# Fitting a minibinder to a helical surface of a PRiA4b ORF-3-like protein

The site on the PRiA4b ORF-3-like protein of Thermoanaerobacter thermohydrosulfuricus poses a problem of mixed chemistry. Its helices and loops present nonpolar side chains alongside lysine, arginine, aspartate and amide groups. A binder must cover the nonpolar surface while leaving the polar groups either solvated or suitably paired. All structures and outcomes here are computed, not measured.

The target sequence is: MQEFWGKPIFGSKAVKVKAKLELERHNVWRELIIPLNMTFREFHKALQIVFGWRDYHLHEFYIYSDEVYKNRDYKPVVRLVGNEEAFDVPTEIETKLERDIVLSEYIPYYRKLKYIYDFGDNWQIYIDIEDVTENYELNHPVCLDGEGDAPPEDIDGETAYENFLKAVENVKASQNFMVRIIAAARGYREFDIAIVNNELKWYCVQS

The starting minibinder, 75 residues long, is: MKTDEEKISLLEIAIIFFGTGREGRRLRRMLRRARSSGRSSSARMQKIIRALRRLRNLSPEDRELLEAFLRFIEQ

Co-folded model of the target and the binder:
Amino acid sequence: MQEFWGKPIFGSKAVKVKAKLELERHNVWRELIIPLNMTFREFHKALQIVFGWRDYHLHEFYIYSDEVYKNRDYKPVVRLVGNEEAFDVPTEIETKLERDIVLSEYIPYYRKLKYIYDFGDNWQIYIDIEDVTENYELNHPVCLDGEGDAPPEDIDGETAYENFLKAVENVKASQNFMVRIIAAARGYREFDIAIVNNELKWYCVQS
Amino acid sequence: MKTDEEKISLLEIAIIFFGTGREGRRLRRMLRRARSSGRSSSARMQKIIRALRRLRNLSPEDRELLEAFLRFIEQ
Repeated sequence: MQEFWGKPIFGSKAVKVKAKLELERHNVWRELIIPLNMTFREFHKALQIVFGWRDYHLHEFYIYSDEVYKNRDYKPVVRLVGNEEAFDVPTEIETKLERDIVLSEYIPYYRKLKYIYDFGDNWQIYIDIEDVTENYELNHPVCLDGEGDAPPEDIDGETAYENFLKAVENVKASQNFMVRIIAAARGYREFDIAIVNNELKWYCVQS
Repeated sequence: MKTDEEKISLLEIAIIFFGTGREGRRLRRMLRRARSSGRSSSARMQKIIRALRRLRNLSPEDRELLEAFLRFIEQ
């Protein structure tokens, strides 16, 4: 460390991630940068914010080995969970509490993750770990880019969301505002990167 | 004036957001019949609107929102 007077000695590593919601007919993804010294609980909070969800349902992370070429079997190396009740499920996969695990314990060595939100609706988000950034100076994640609107979290699964989007296409533009009012009241949020970044700054802060 | 196709799409949106459980399944069946009915679709759509007005498991806020949306559909 050559200079530490007047300079933060805590420039941290961060990682760019691309999170893509698995939908058959629509492209919904977010790109964010997140400090590696955050926990998977904080990563879960960031994912909720960038997809406009209120954390009303259970979730889990699965981390996958990059050794796909060896076995053609994609087995998770670890399952990270939000609550102790998940430990009651018998599994061969090592299971840990997400709040106890810092991202740097697995990332960027492992580069492929899956995040499942709402085991009834089964929203699956595939996460690809991209570039490592040195000297990240913020204490919160930042959303860098994104596309598409996420389903309202209480919509009844992917088929209902696809039918909603298709039905909206059949509605005249002059009628669309009323559809937007009802959808918003029921939790549908259009992606707005400025709103998302404001929420990350206030609600996804490393203390 | 809204076309029958537009009304059916708006009713589907209402069913998606408010029609849960057994009532939701019944409403979706009614919508399928209305979609396939040709000239009788207006009468079938009115049956759907009446069924939506009778949903029992809505908060007062959701009931007001649904009613406003249904009045919009009927215009």

In the starting model, binder helix 1 lays L10, I13, I16, F17 and F18 against the target. Binder helix 4 adds L65, F69 and F72, which together cover target Q175, M178, V179 and I182. Salt bridges join binder E6 to target K172 and binder D62 to target R186. Each design below modifies the best design so far and is compared with it.

## 1. E6L

The substitution E6L, in helix 1, is predicted to be strongly deleterious. Binder E6 rests against target K172 and pairs with its positive charge, whereas the leucine variant cannot be placed reliably on the target. Leucine has no carboxylate, so the loss of charge complementarity is a plausible cause. The starting design is kept.

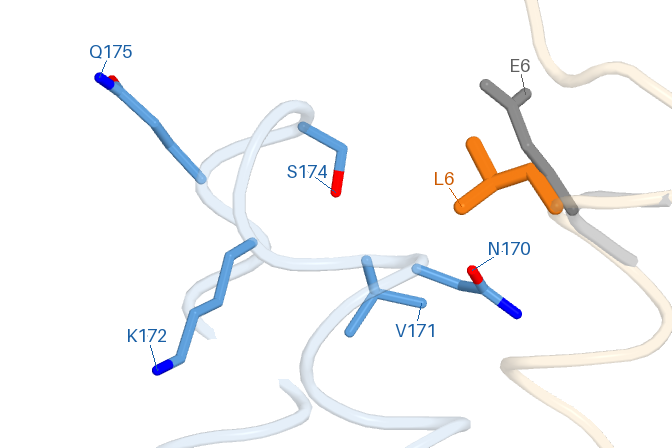
Binder substitution E6L is shown near target V171, K172 and Q175, with the old side chain gray, the new one orange and target residues blue. Dashes in these pictures mark polar contacts in a single prediction; a bond that most other predictions lack is treated as absent in the text.

## 2. T20K and R44E

With T20K in a loop and R44E in helix 3, the design outperforms the starting sequence in silico. Binder T20 has no stable target contact, while the longer K20 grazes target D154 and R186. Binder F17 also gains contact with target I155. Position 44 has no lasting partner on the target in either form. A lysine may suit the target's acidic loop, but neither substitution is tested alone. Both are carried forward.

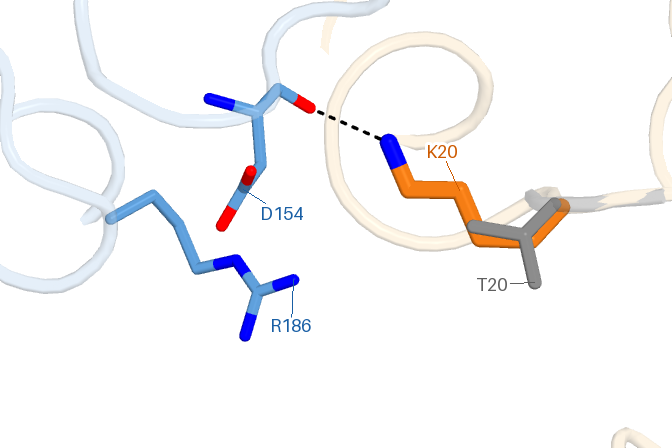
Binder substitution T20K is shown with target D154 and R186.

## 3. K2L and F72I

The design bearing K2L and F72I is predicted to bind far worse. In the binder's N-terminal loop, K2 lies against target Q175, a contact that L2 gives up. In helix 4, F72 spans target Q175, F177 and M178, but I72 reaches only M178. Thinner coverage around Q175 may explain the result, although either substitution could dominate. Neither is retained.

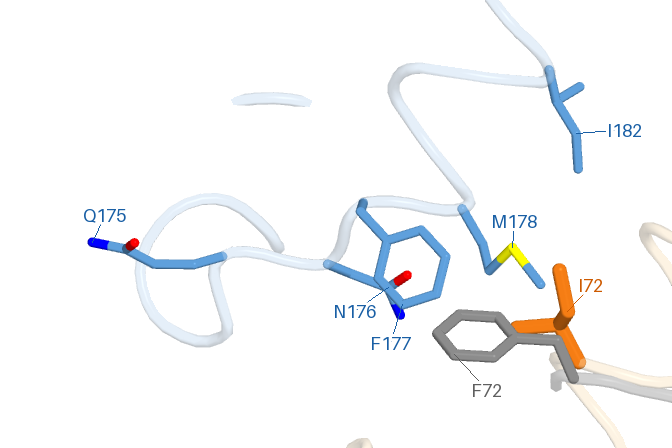
Binder substitution F72I is shown beside target Q175, F177 and M178.

## 4. F17Y

F17Y is greatly inferior by the score. Binder F17, in helix 1, occupies a pocket formed by target P152, I155, F164, I182, A183 and R186, and its backbone hydrogen-bonds to R186. With tyrosine, no dependable bound arrangement emerges. The added hydroxyl probably lacks room or a polar partner in this largely nonpolar pocket. F17 stays.

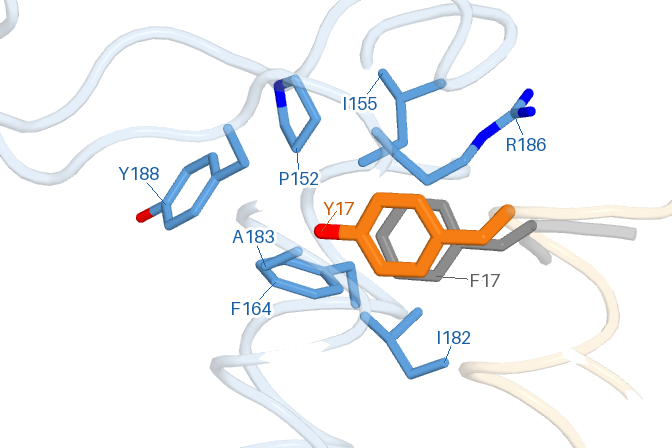
Binder substitution F17Y is shown among target residues including P152, F164, R186 and Y188.

## 5. K47R

The substitution K47R is predicted to be neutral. Neither lysine nor arginine at this helix 3 position makes a persistent contact with the target. Preserving a positive charge outside the interface would be expected to change little, and the best design so far keeps K47.

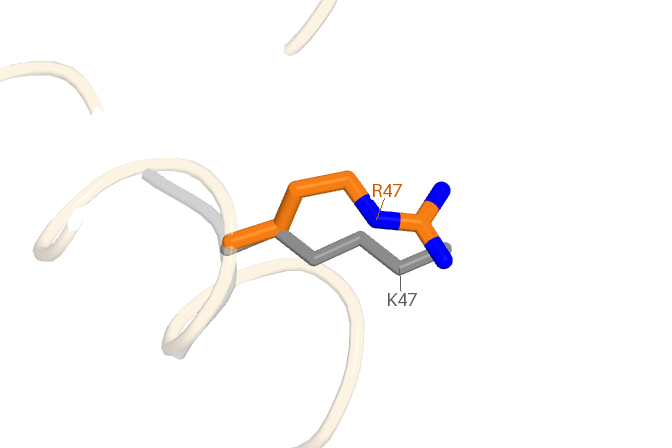
Binder substitution K47R is shown with no target residue near enough to draw.

## 6. L10M and F18T

Combining L10M and F18T, both in helix 1, gives a design that underperforms in silico. Binder L10 sits against target V171, whereas M10 only brushes V171 and V179. Binder F18 meets target I182, but the small, polar T18 finds no stable partner.

Neighboring contacts also shift. Binder E12 settles against target N163 and A167, I16 trades target N163 for R186, and F17 loses target I155 and F164. Looser nonpolar packing along the helix is a reasonable inference, though it cannot be assigned to one substitution. Both are discarded.

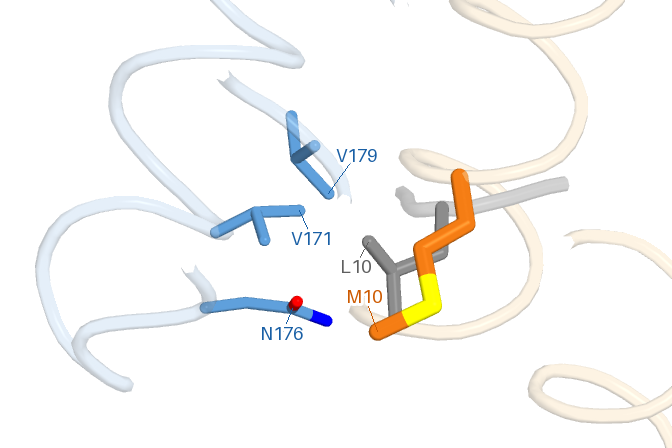
Binder substitution L10M is shown with target V171, N176 and V179.

## 7. E12D and F72R

Together, E12D and F72R are predicted to be deleterious. In helix 1, binder E12 skims target N163 and A167, while D12 rests on A167. Binder R72 keeps contact with target M178 and hydrogen-bonds to Q175, but loses the phenylalanine's contact with F177. Elsewhere, binder E6 gains a hydrogen bond to the target K172 backbone, and binder S9 loses one to target N170.

New hydrogen bonds must repay the cost of removing water from polar groups, and here they may fail to offset the lost contacts. The pair is not adopted.

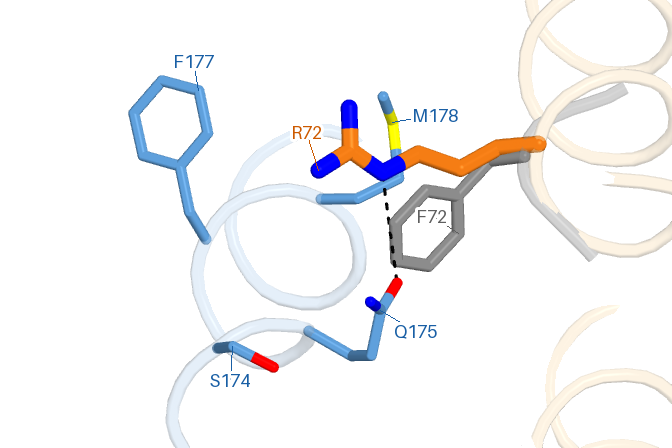
Binder substitution F72R is shown near target Q175, F177 and M178.

## 8. I16V and F18V

The variant with I16V and F18V is predicted to bind much worse. Binder I16 normally covers target I155, N163 and F164, and F18 covers target I182. The variant yields no trustworthy model of the complex. Valine is smaller than either residue and is a modest helix former, so reduced packing or a less stable helix 1 could contribute. The best design so far is unchanged.

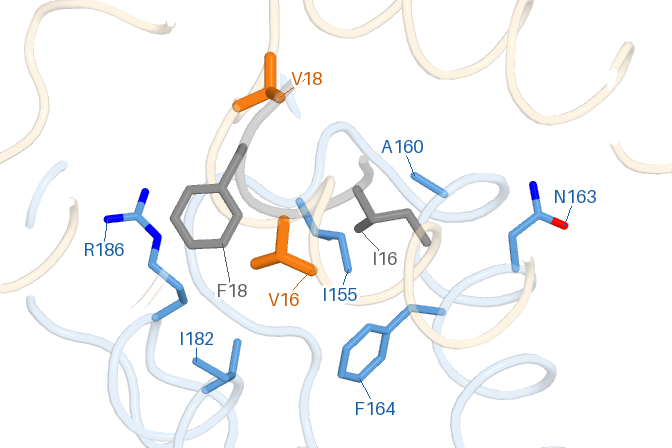
Binder substitutions I16V and F18V are shown with target I155, N163, F164 and I182.

## 9. F17I and K20N

F17I with K20N is inferior by the score. Binder I17 preserves the backbone hydrogen bond and the contacts with target F164, I182, A183 and R186, but no longer reaches P152 or I155. Binder N20 loses the lysine's light contacts with target D154 and R186. Binder S9 also parts from target A167 and N170, while E12 gains packing against A167. Isoleucine seems to fill the pocket incompletely, although removing the loop's lysine may matter too. Neither substitution is kept.

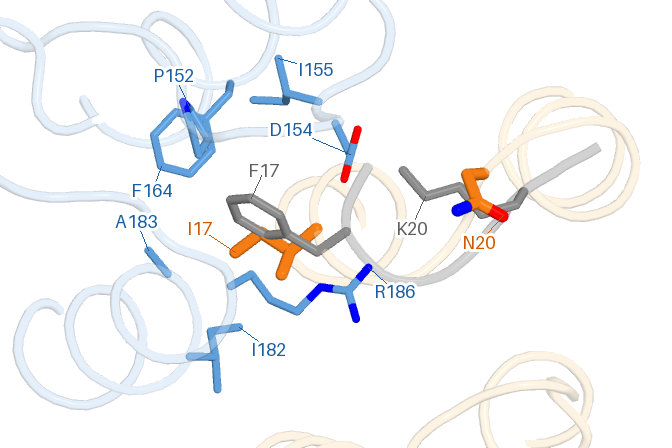
Binder substitutions F17I and K20N are shown with target P152, D154, I155, F164 and R186.

## 10. E6W

The E6W design underperforms in silico. In the best design so far, binder E6 lies against target K172, though without the starting salt bridge. W6 touches both K172 and Q175, but binder S9 loses its hydrogen bond to target N170, and binder F69 loses target V179. The bulky ring may disturb the fit elsewhere. Since leucine also fares poorly, an acidic residue near K172 appears preferable to a hydrophobic one. E6 remains.

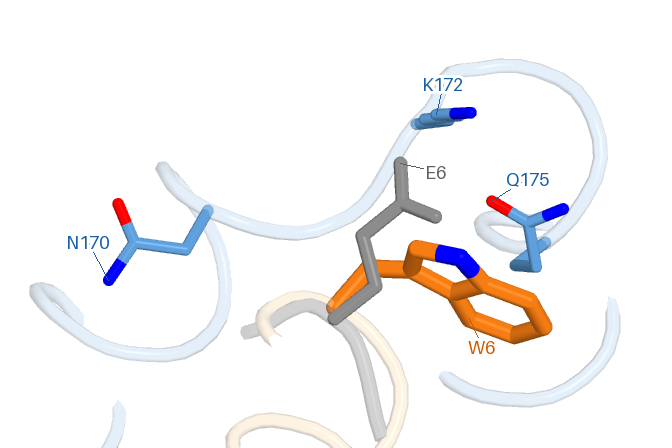
Binder substitution E6W is shown beside target N170, K172 and Q175.

## 11. F17W

The substitution F17W is predicted to be highly deleterious. Binder W17 meets the same target residues as F17 and retains the backbone hydrogen bond to R186, so the contacts do not explain the result. Strain from the larger ring is one possibility. Phenylalanine is retained.

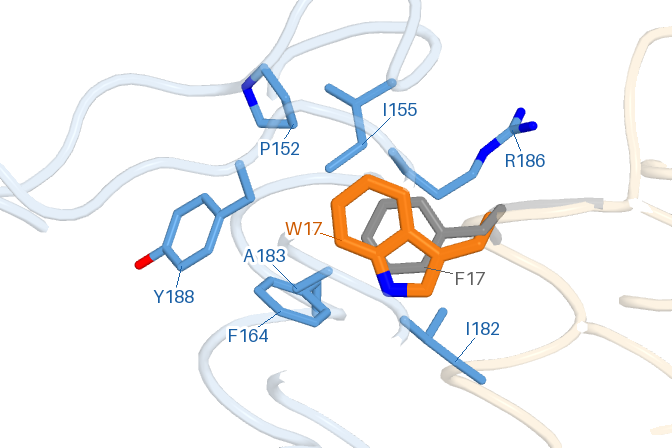
Binder substitution F17W is shown among target I155, F164, I182 and R186.

## 12. E12Q and F17A

With E12Q and F17A, the design is predicted to bind far worse. Its position on the target is uncertain, so no new contacts can be assigned. Binder E12 makes only glancing contact with target N163 and A167, whereas F17 fills a pocket. Removing the ring is therefore the likelier cause, though the pair does not isolate it. Both substitutions are dropped.

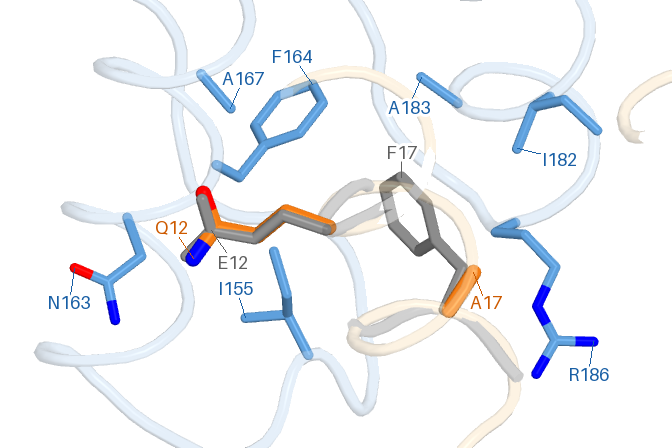
Binder substitutions F17A and E12Q are laid onto the earlier design's pose, near target N163, F164, A167 and I182.

## 13. K2Y and S9T

The combination of K2Y and S9T underperforms severely in silico. Binder Y2 touches target Q175, as K2 does. In helix 1, S9 contacts target A167 and hydrogen-bonds to N170, while T9 touches both without that bond. Binder L10 also loses target V171, and F17 loses target I155. Threonine's extra methyl group may misalign the hydroxyl and shift the helix, but an effect of Y2 cannot be excluded. K2 and S9 stay.

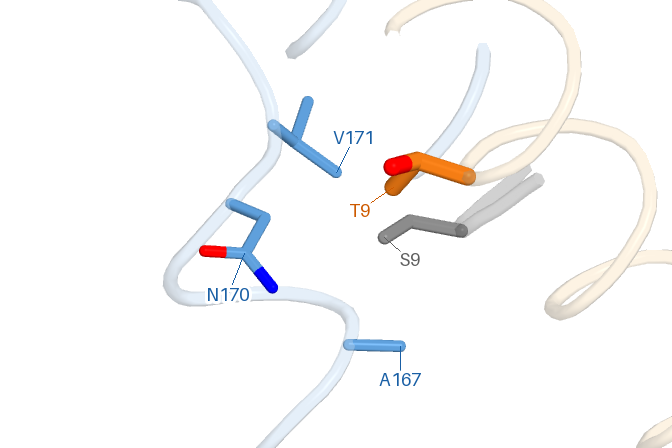
Binder substitution S9T is shown with target A167, N170 and V171.

## 14. E5P and F17H

E5P paired with F17H is markedly inferior by the score. Binder E5 only grazes target N170, and F17 occupies the nonpolar pocket. The variant has no reliably placed complex. Proline lacks the backbone amide hydrogen and could distort helix 1, while histidine brings polar nitrogens to the pocket. Either could be responsible, and neither is carried forward.

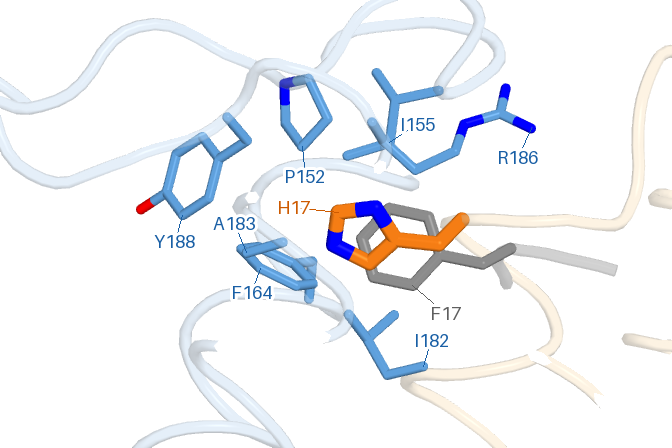
Binder substitution F17H is shown among target P152, I155, F164 and R186.

## 15. F18Y

The substitution F18Y is predicted to be beneficial. Binder F18 contacts target I182, whereas Y18 lies against target R186. Binder L65 also loses its contact with I182. An aromatic ring with a polar edge may suit the arginine, offering a surface that the shorter threonine and valine cannot, although no hydrogen bond from Y18 is evident. F18Y is kept.

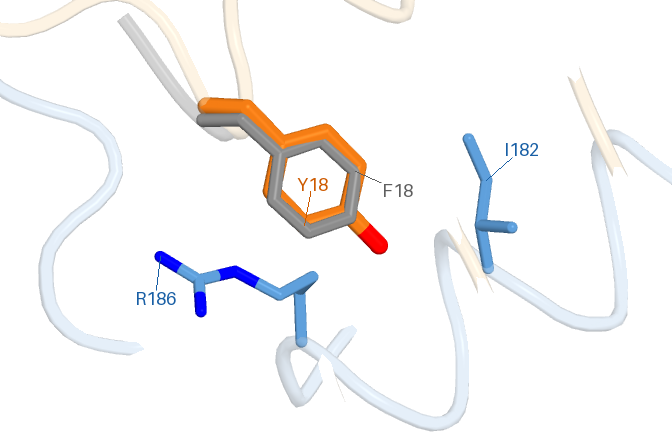
Binder substitution F18Y is shown with target I182 and R186.

## What this target wants from a binder

The best design overall carries T20K, R44E and F18Y. It is predicted to bind far better than the starting design, and its interface is modelled with confidence.

Its sequence is: MKTDEEKISLLEIAIIFYGKGREGRRLRRMLRRARSSGRSSSAEMQKIIRALRRLRNLSPEDRELLEAFLRFIEQ

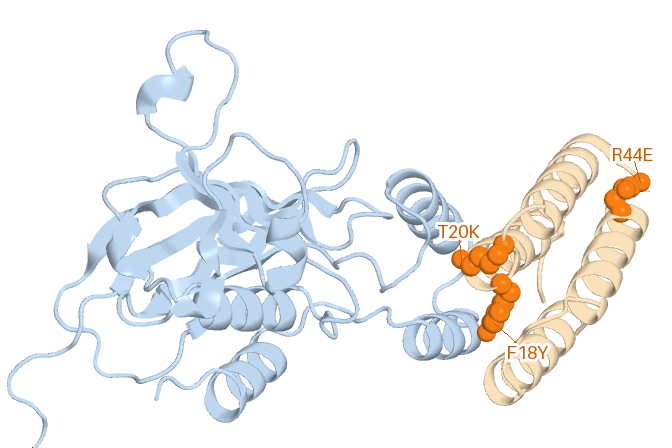
The whole final complex is shown with the target pale blue, the binder pale orange and side chains that differ from the start as orange spheres.

The predictions favor a nonpolar face on binder helix 1, with L10 against target V171 and I13, I16 and F17 gathered around target F164. Position 17 appears to need both the size and the nonpolarity of phenylalanine. Tyrosine and tryptophan are each strongly disfavored there, and isoleucine, alanine and histidine all occur in underperforming pairs. On binder helix 4, F69 and F72 cover the region around target M178, and both paired designs that replace F72 fare worse.

Around this core, the predictions favor matched polar groups: binder E6 beside target K172, S9 hydrogen-bonded to target N170, and Y18 and D62 at target R186. In the final model, binder K20 forms a salt bridge with target D156, although it also approaches the like charge of R186. The results argue against hydrophobic replacements at position 6 and, less directly, against shrinking the core side chains. They favor a tyrosine hydroxyl at position 18, beside the target's arginine, and disfavor the same group in the pocket at position 17.